# Nanobody mutants against Bacteroides CorA

A leucine, second from the end of the target chain, sat among the starting nanobody's side chains with a glutamate on either side of it in sequence. The target was the magnesium and cobalt transport protein CorA from Bacteroides, possibly just one domain of it.

Target sequence: MEKENKILIFRTSITQRRDIKRIGELLAEFPQIDKWNVDFEDWEKILRIECRDISALEISEVLRNNHIFATELE

Starting nanobody: QLQLVESGGGLVQAGGSLRLSCTASGSTGIMGWFRQGPGKEREFVAVINRSGDKRYYVDSVKGRFTISRDNAKNTLYLQMNSLKSEDTAVYYCAASESGSSALKYWGKGTRVTVSS

Predicted structure:
């Protein structure tokens, strides 16, 4: 079975740079995540996640349960 | 399967400009540009949504690069101005399926070399 990395892109509700640390702590629980970054300078605070075998829904649910709302870029 | 073909790379002097194109074999969702410089990991450059009204860039290219798309031609563009030697890389087009936002289709890349 071929496995490929994918990149998930979310718009986020964060407003403070300390929220980036919170995101990192939550994402650290997923071994399927290879890398992530938040572009805090964008108005929508874009979160990019390089990952395998985990869905955007799974990630967004963890963030939402911790009051960080993330919507896939459409 | 969705296929992506980049073009427009080449050798250019610092301060110059290049325009990259990427033609998709069918309808796409979000599309983006990534690049990989010599000895470096692949990095994000820019992404654009389907309608073209949301465009996001890595900080190092803001004000110099412009992403755009023409959905009638299934084509993604990257206008690169004020090029610097650190922009030297293979540039990759990425896309999602229509109706999806997961970037999982990749082109083979087009090489950009910026000389001083």

All structures and outcomes here came from computer prediction, and none was measured in an experiment. Each mutant was built on the best design so far, called the template, and compared with it. Numbering runs sequentially along each chain, without an antibody scheme.

## 1. K54R

Binder K54 formed a salt bridge with target E44 and lay against the leucine, L73. The mutant was a better predicted binder and became the template. R54 kept both contacts and also reached target R11. Its broad guanidinium group probably added enough packing to offset the nearby positive charge.

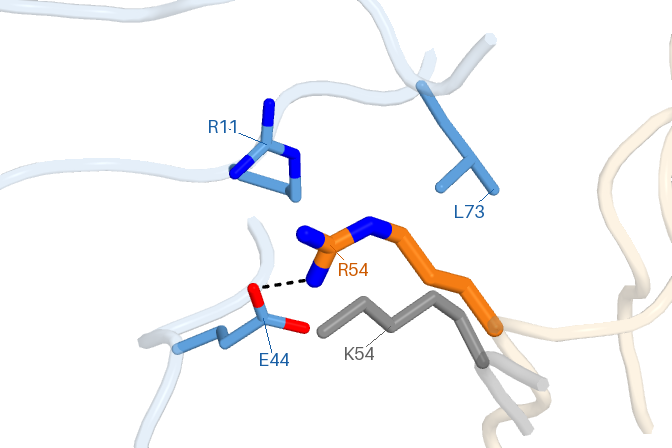
K54R, with the old side chain in gray, the new one in orange and target R11, E44 and L73 in blue. Here and below, any dashes link polar atoms that lie close in one sampled model; a bond that most other predictions lack is treated as absent in the text.

## 2. R54D and L103Q

Binder R54 paired with target E44, while L103 rested on target I7 and shared a backbone hydrogen bond with it. Together the swaps gave a far poorer predicted binder, with no reliable placement on the target. An acid facing E44 or the loss of a hydrophobic side chain could each have been responsible.

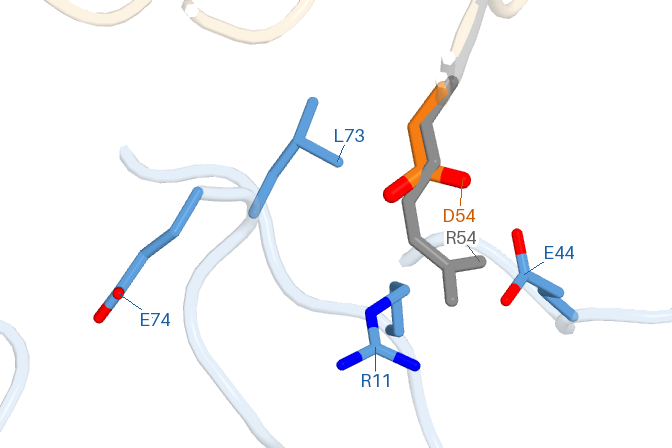
R54D laid onto the template's pose, with target R11, E44, L73 and E74.

## 3. I30Y and L103W

Binder I30 touched target I9 and L73, and L103 lay along the target strand at I7. This mutant was a much poorer predicted binder. Its pose was uncertain, so crowding by either large ring remained only a possible explanation.

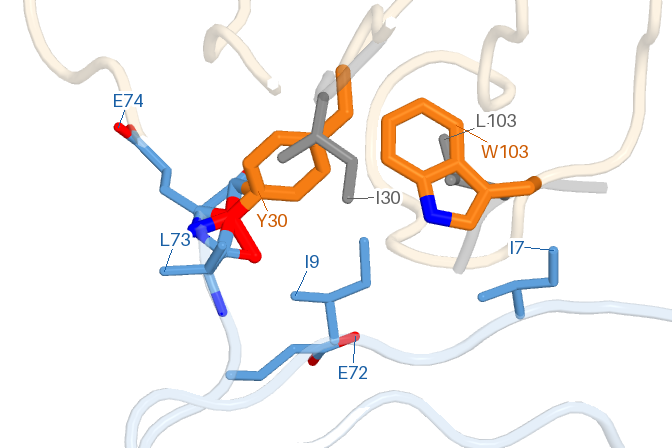
I30Y and L103W, with target I7, I9 and E72 to E74.

## 4. N49R and A102W

Binder N49 contacted target L73 and E74 and hydrogen-bonded to the E74 backbone, whereas A102 only grazed target K6, I7 and L8. The result was a poorer predicted binder. R49 preserved the asparagine's contacts and W102 settled against K6 and L8, but binder V47 lost target L73 and R54 lost target R11. The added bulk may have shifted the existing fit.

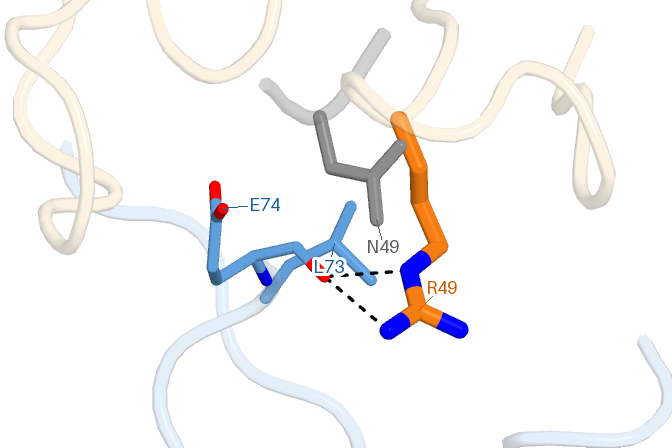
N49R, with target L73 and E74.

## 5. I30N and S101H

Binder I30 made hydrophobic contact with target I9 and L73, and S101 hydrogen-bonded to target E72. A better predicted binder emerged, and both swaps entered the template. N30 and H101 each hydrogen-bonded to the L73 backbone, with H101 also lying against E72 and E74. Satisfying backbone groups at the target's tail plausibly helped, though this mutant alone could not separate the swaps.

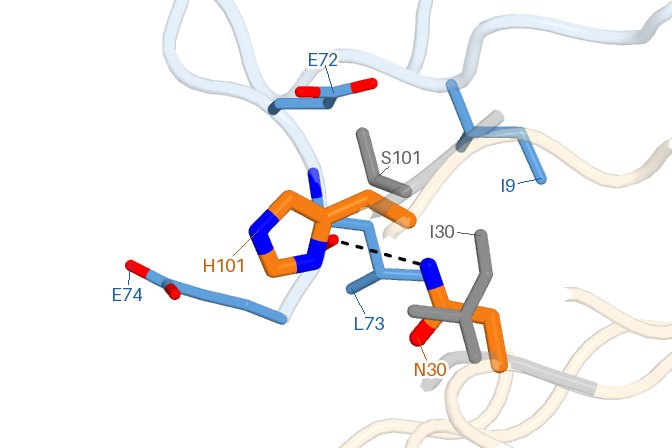
I30N and S101H, with target I9 and E72 to E74.

## 6. V47E and R54Y

Binder V47 sat against target I9 and L73, and R54 held the salt bridge to target E44. The pair made a far poorer predicted binder that could not be placed with confidence. Burying a carboxylate among hydrophobic residues and removing the charge opposite E44 were both likely costs.

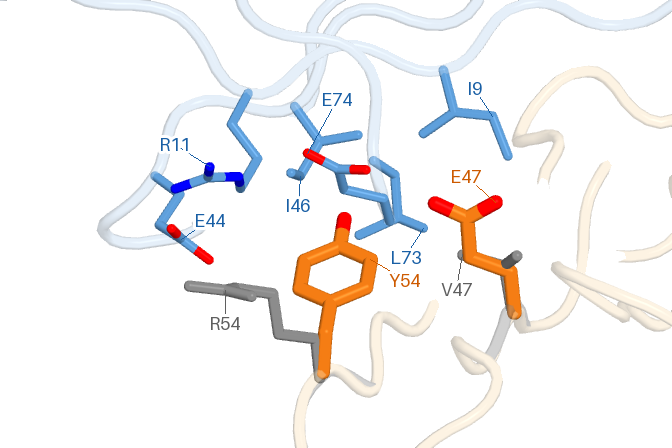
V47E and R54Y laid onto the template's pose, with target I9, R11, E44, I46 and L73.

## 7. N30L

Binder N30 touched target L73 and hydrogen-bonded to its backbone. With leucine there, the nanobody was a much poorer predicted binder. L30 contacted target I9 and L73 but lacked the hydrogen bond, while binder V47 and N49 slipped off L73 and L103 off I9. Since isoleucine had been tolerated earlier, leucine's shape probably mattered as well as the missing bond.

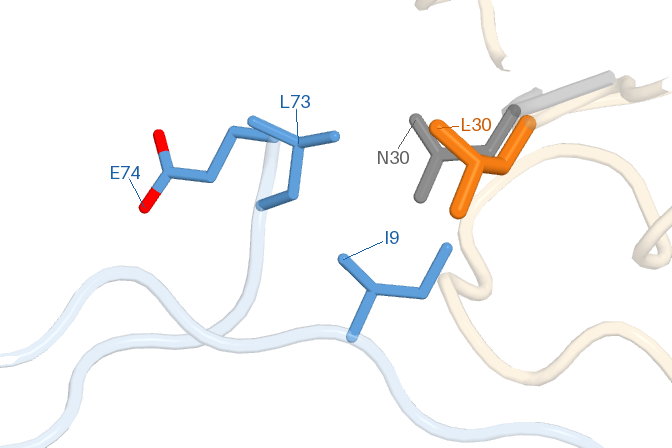
N30L, with target I9, L73 and E74.

## 8. Y56M

Binder Y56 hydrogen-bonded to target E44 and leaned on E44, I46 and L73. Methionine produced a far poorer predicted binder, and no dependable pose was found. A flexible thioether presumably could not replace a flat ring carrying a hydrogen-bond donor.

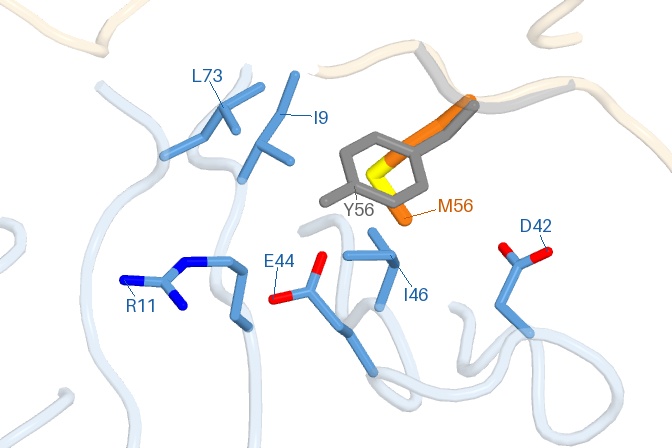
Y56M laid onto the template's pose, with target D42, E44, I46 and L73.

## 9. Y56F and L103F

Binder Y56 supplied a hydrogen bond to target E44, and L103 covered target I7 and I9. The double phenylalanine mutant was a far poorer predicted binder. Without a trustworthy pose, the cause could have been the missing hydroxyl at 56, the wider side chain at 103, or both.

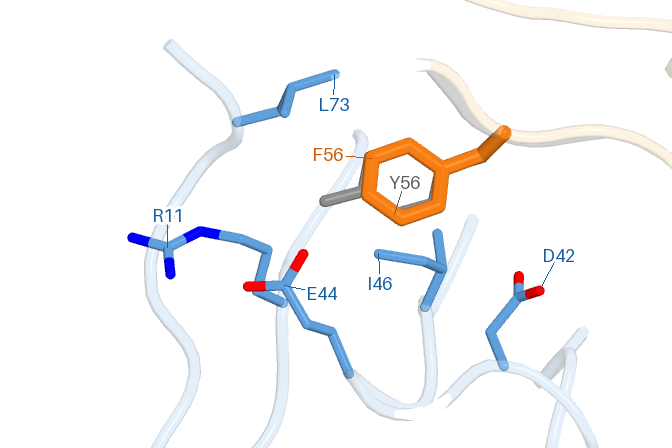
Y56F laid onto the template's pose, with target D42, E44, I46 and L73.

## 10. H101S

Binder H101 lay against target E72 and E74 and hydrogen-bonded to the L73 backbone. Restoring serine gave a comparable predicted binder, and the template kept histidine. S101 no longer touched E74 but made the same backbone bond. The ring therefore seemed dispensable, which pointed to I30N as the main source of the gain in mutant 5.

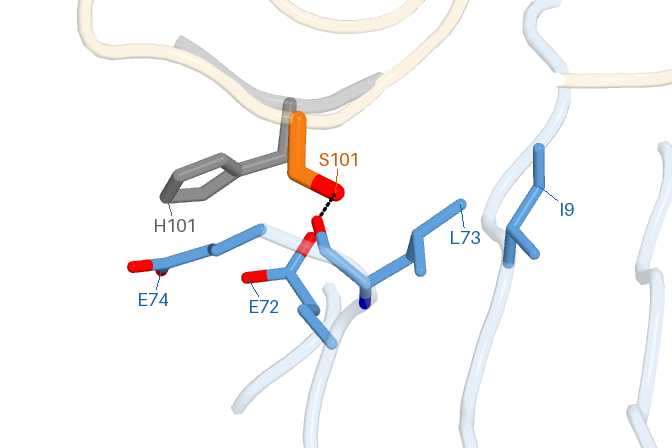
H101S, with target I9 and E72 to E74.

## 11. N49M and R54E

Binder N49 hydrogen-bonded to the backbone of target E74, and R54 paired with target E44. This combination was a much poorer predicted binder, with its placement unresolved. Methionine lacks the amide's donor and glutamate would be expected to repel E44, so either swap might have done the damage.

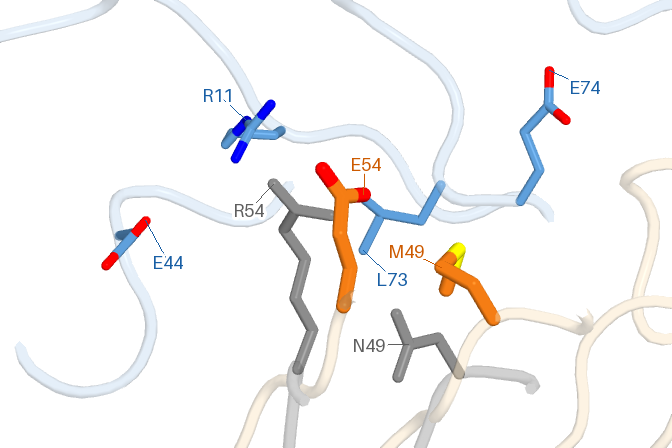
N49M and R54E, with target R11, E44, L73 and E74.

## 12. Y56H

Binder Y56 spanned target E44, I46 and L73, with a hydrogen bond to E44. Histidine made a far better predicted binder and was carried forward. H56 gave up L73, retained I46 and hydrogen-bonded to target D42, W43 and E44. Further hydrogen bonds joined the binder's R55 backbone to target W43, binder K62 to the target's E41 backbone, and binder H101 to target E74, although L103 lost its packing against target I7. The smaller polar ring probably let this acidic loop settle closer to the nanobody.

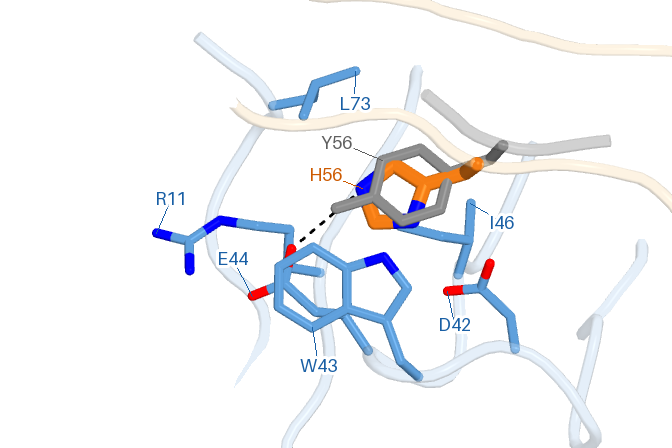
Y56H, with target D42, W43, E44, I46 and L73.

## 13. R54N

In the new template, binder R54 touched target R11, W43 and L73 and formed the E44 salt bridge. Asparagine left a far poorer predicted binder. N54 reached only L73. Binder H56 lost its hydrogen bond to target E44 and gained one to D39, while N30 and N49 no longer rested on L73. A short, neutral side chain apparently could not hold the target's loop and tail at once.

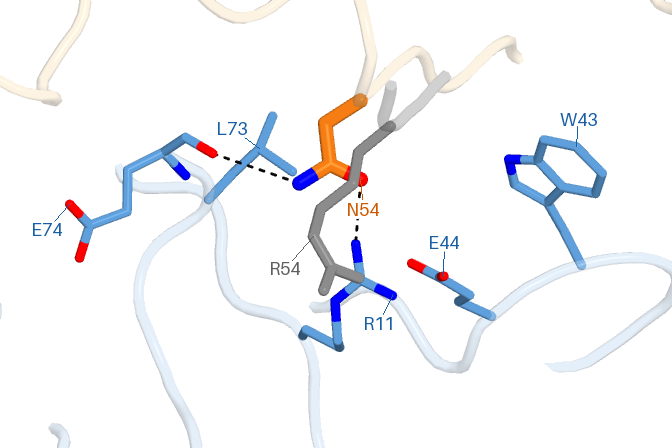
R54N, with target R11, W43, E44 and L73.

## 14. N30R and R54S

Binder N30 bonded to the backbone of target L73, and R54 stretched across to target W43 and E44. The mutant came out a far poorer predicted binder and had no convincing pose. Serine was probably unable to reach the loop, and arginine may have been too large at 30, but their effects could not be told apart.

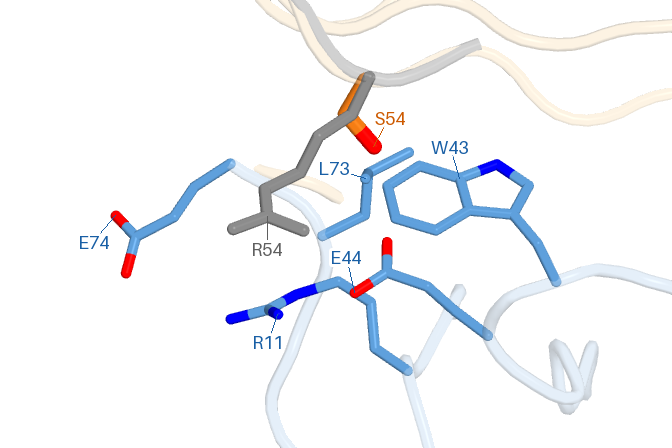
R54S laid onto the template's pose, with target R11, W43, E44 and L73.

## 15. R54Q

Binder R54 combined packing against target R11, W43 and L73 with a charge opposite E44. The glutamine version was a much poorer predicted binder. Q54 still touched R11 and L73, but the salt bridge and W43 contact disappeared, as did the hydrogen bonds from binder R55 and H56 to W43. A fairly long side chain without the charge seemed insufficient.

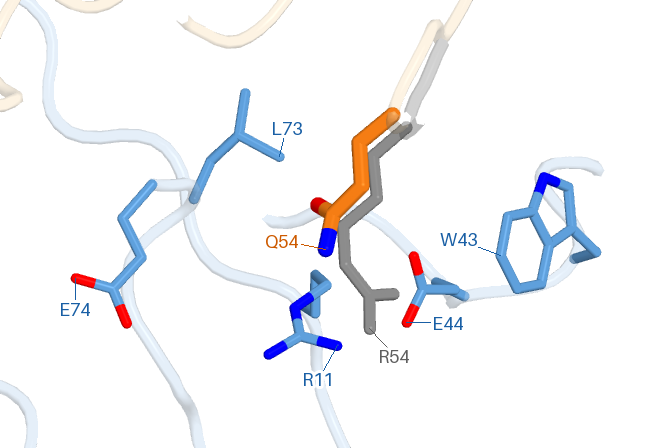
R54Q, with target R11, W43, E44 and L73.

## 16. R54D

Binder R54 sat near both a like charge, target R11, and an opposite one, target E44. Reversing its charge yielded a far poorer predicted binder. D54 did form a salt bridge with R11, but it also lay close to E44, and binder R55 and H56 lost their hold on target W43. Pairing with the acidic loop appeared to be worth more than pairing with R11.

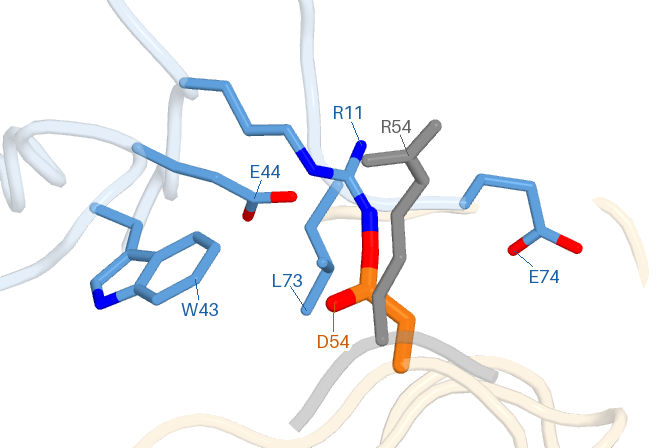
R54D, with target R11, W43, E44 and L73.

## The best design and what the target wants

The best design was mutant 12, carrying I30N, K54R, Y56H and S101H. It was a far better predicted binder than the start, and its interface was modelled with confidence.

Final sequence: QLQLVESGGGLVQAGGSLRLSCTASGSTGNMGWFRQGPGKEREFVAVINRSGDRRHYVDSVKGRFTISRDNAKNTLYLQMNSLKSEDTAVYYCAASESGSHALKYWGKGTRVTVSS

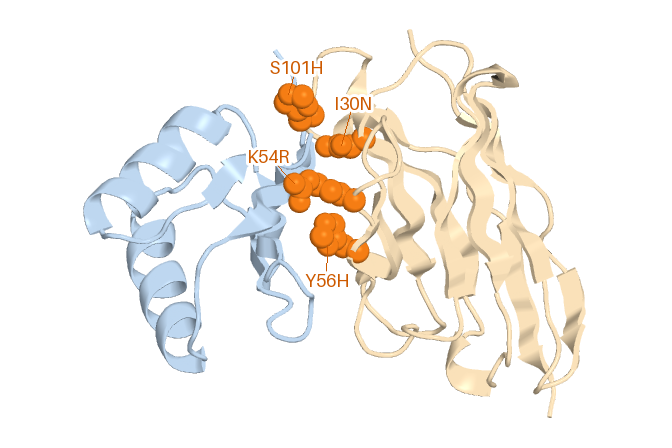
The final complex, with the target in pale blue, the binder in pale orange and side chains that differ from the start as orange spheres.

The predictions favored a binder that held both the target's acidic loop, D42 to E44, and its tail around L73. Binder position 54 called for a long, positive side chain, with arginine ahead of lysine. At 56, a compact ring able to hydrogen-bond did best, with histidine well ahead of tyrosine. Asparagine at 30 suited the tail's backbone, and serine and histidine served about equally at 101.

Binder V47 and L103 provided aliphatic contact with target I9, and N49 bonded to the target's E74 backbone. These were changed only in double mutants, so the case for keeping them was less direct. Salt bridges from binder E41 and R42 to target K35 and E50 went untested, as did the packing of binder F34, F44 and W106.

The predictions disfavored neutral or acidic residues at 54, methionine at 56 and leucine at 30. More tentatively, they argued against a charge at 47 and extra bulk at 30, 49, 102 or 103.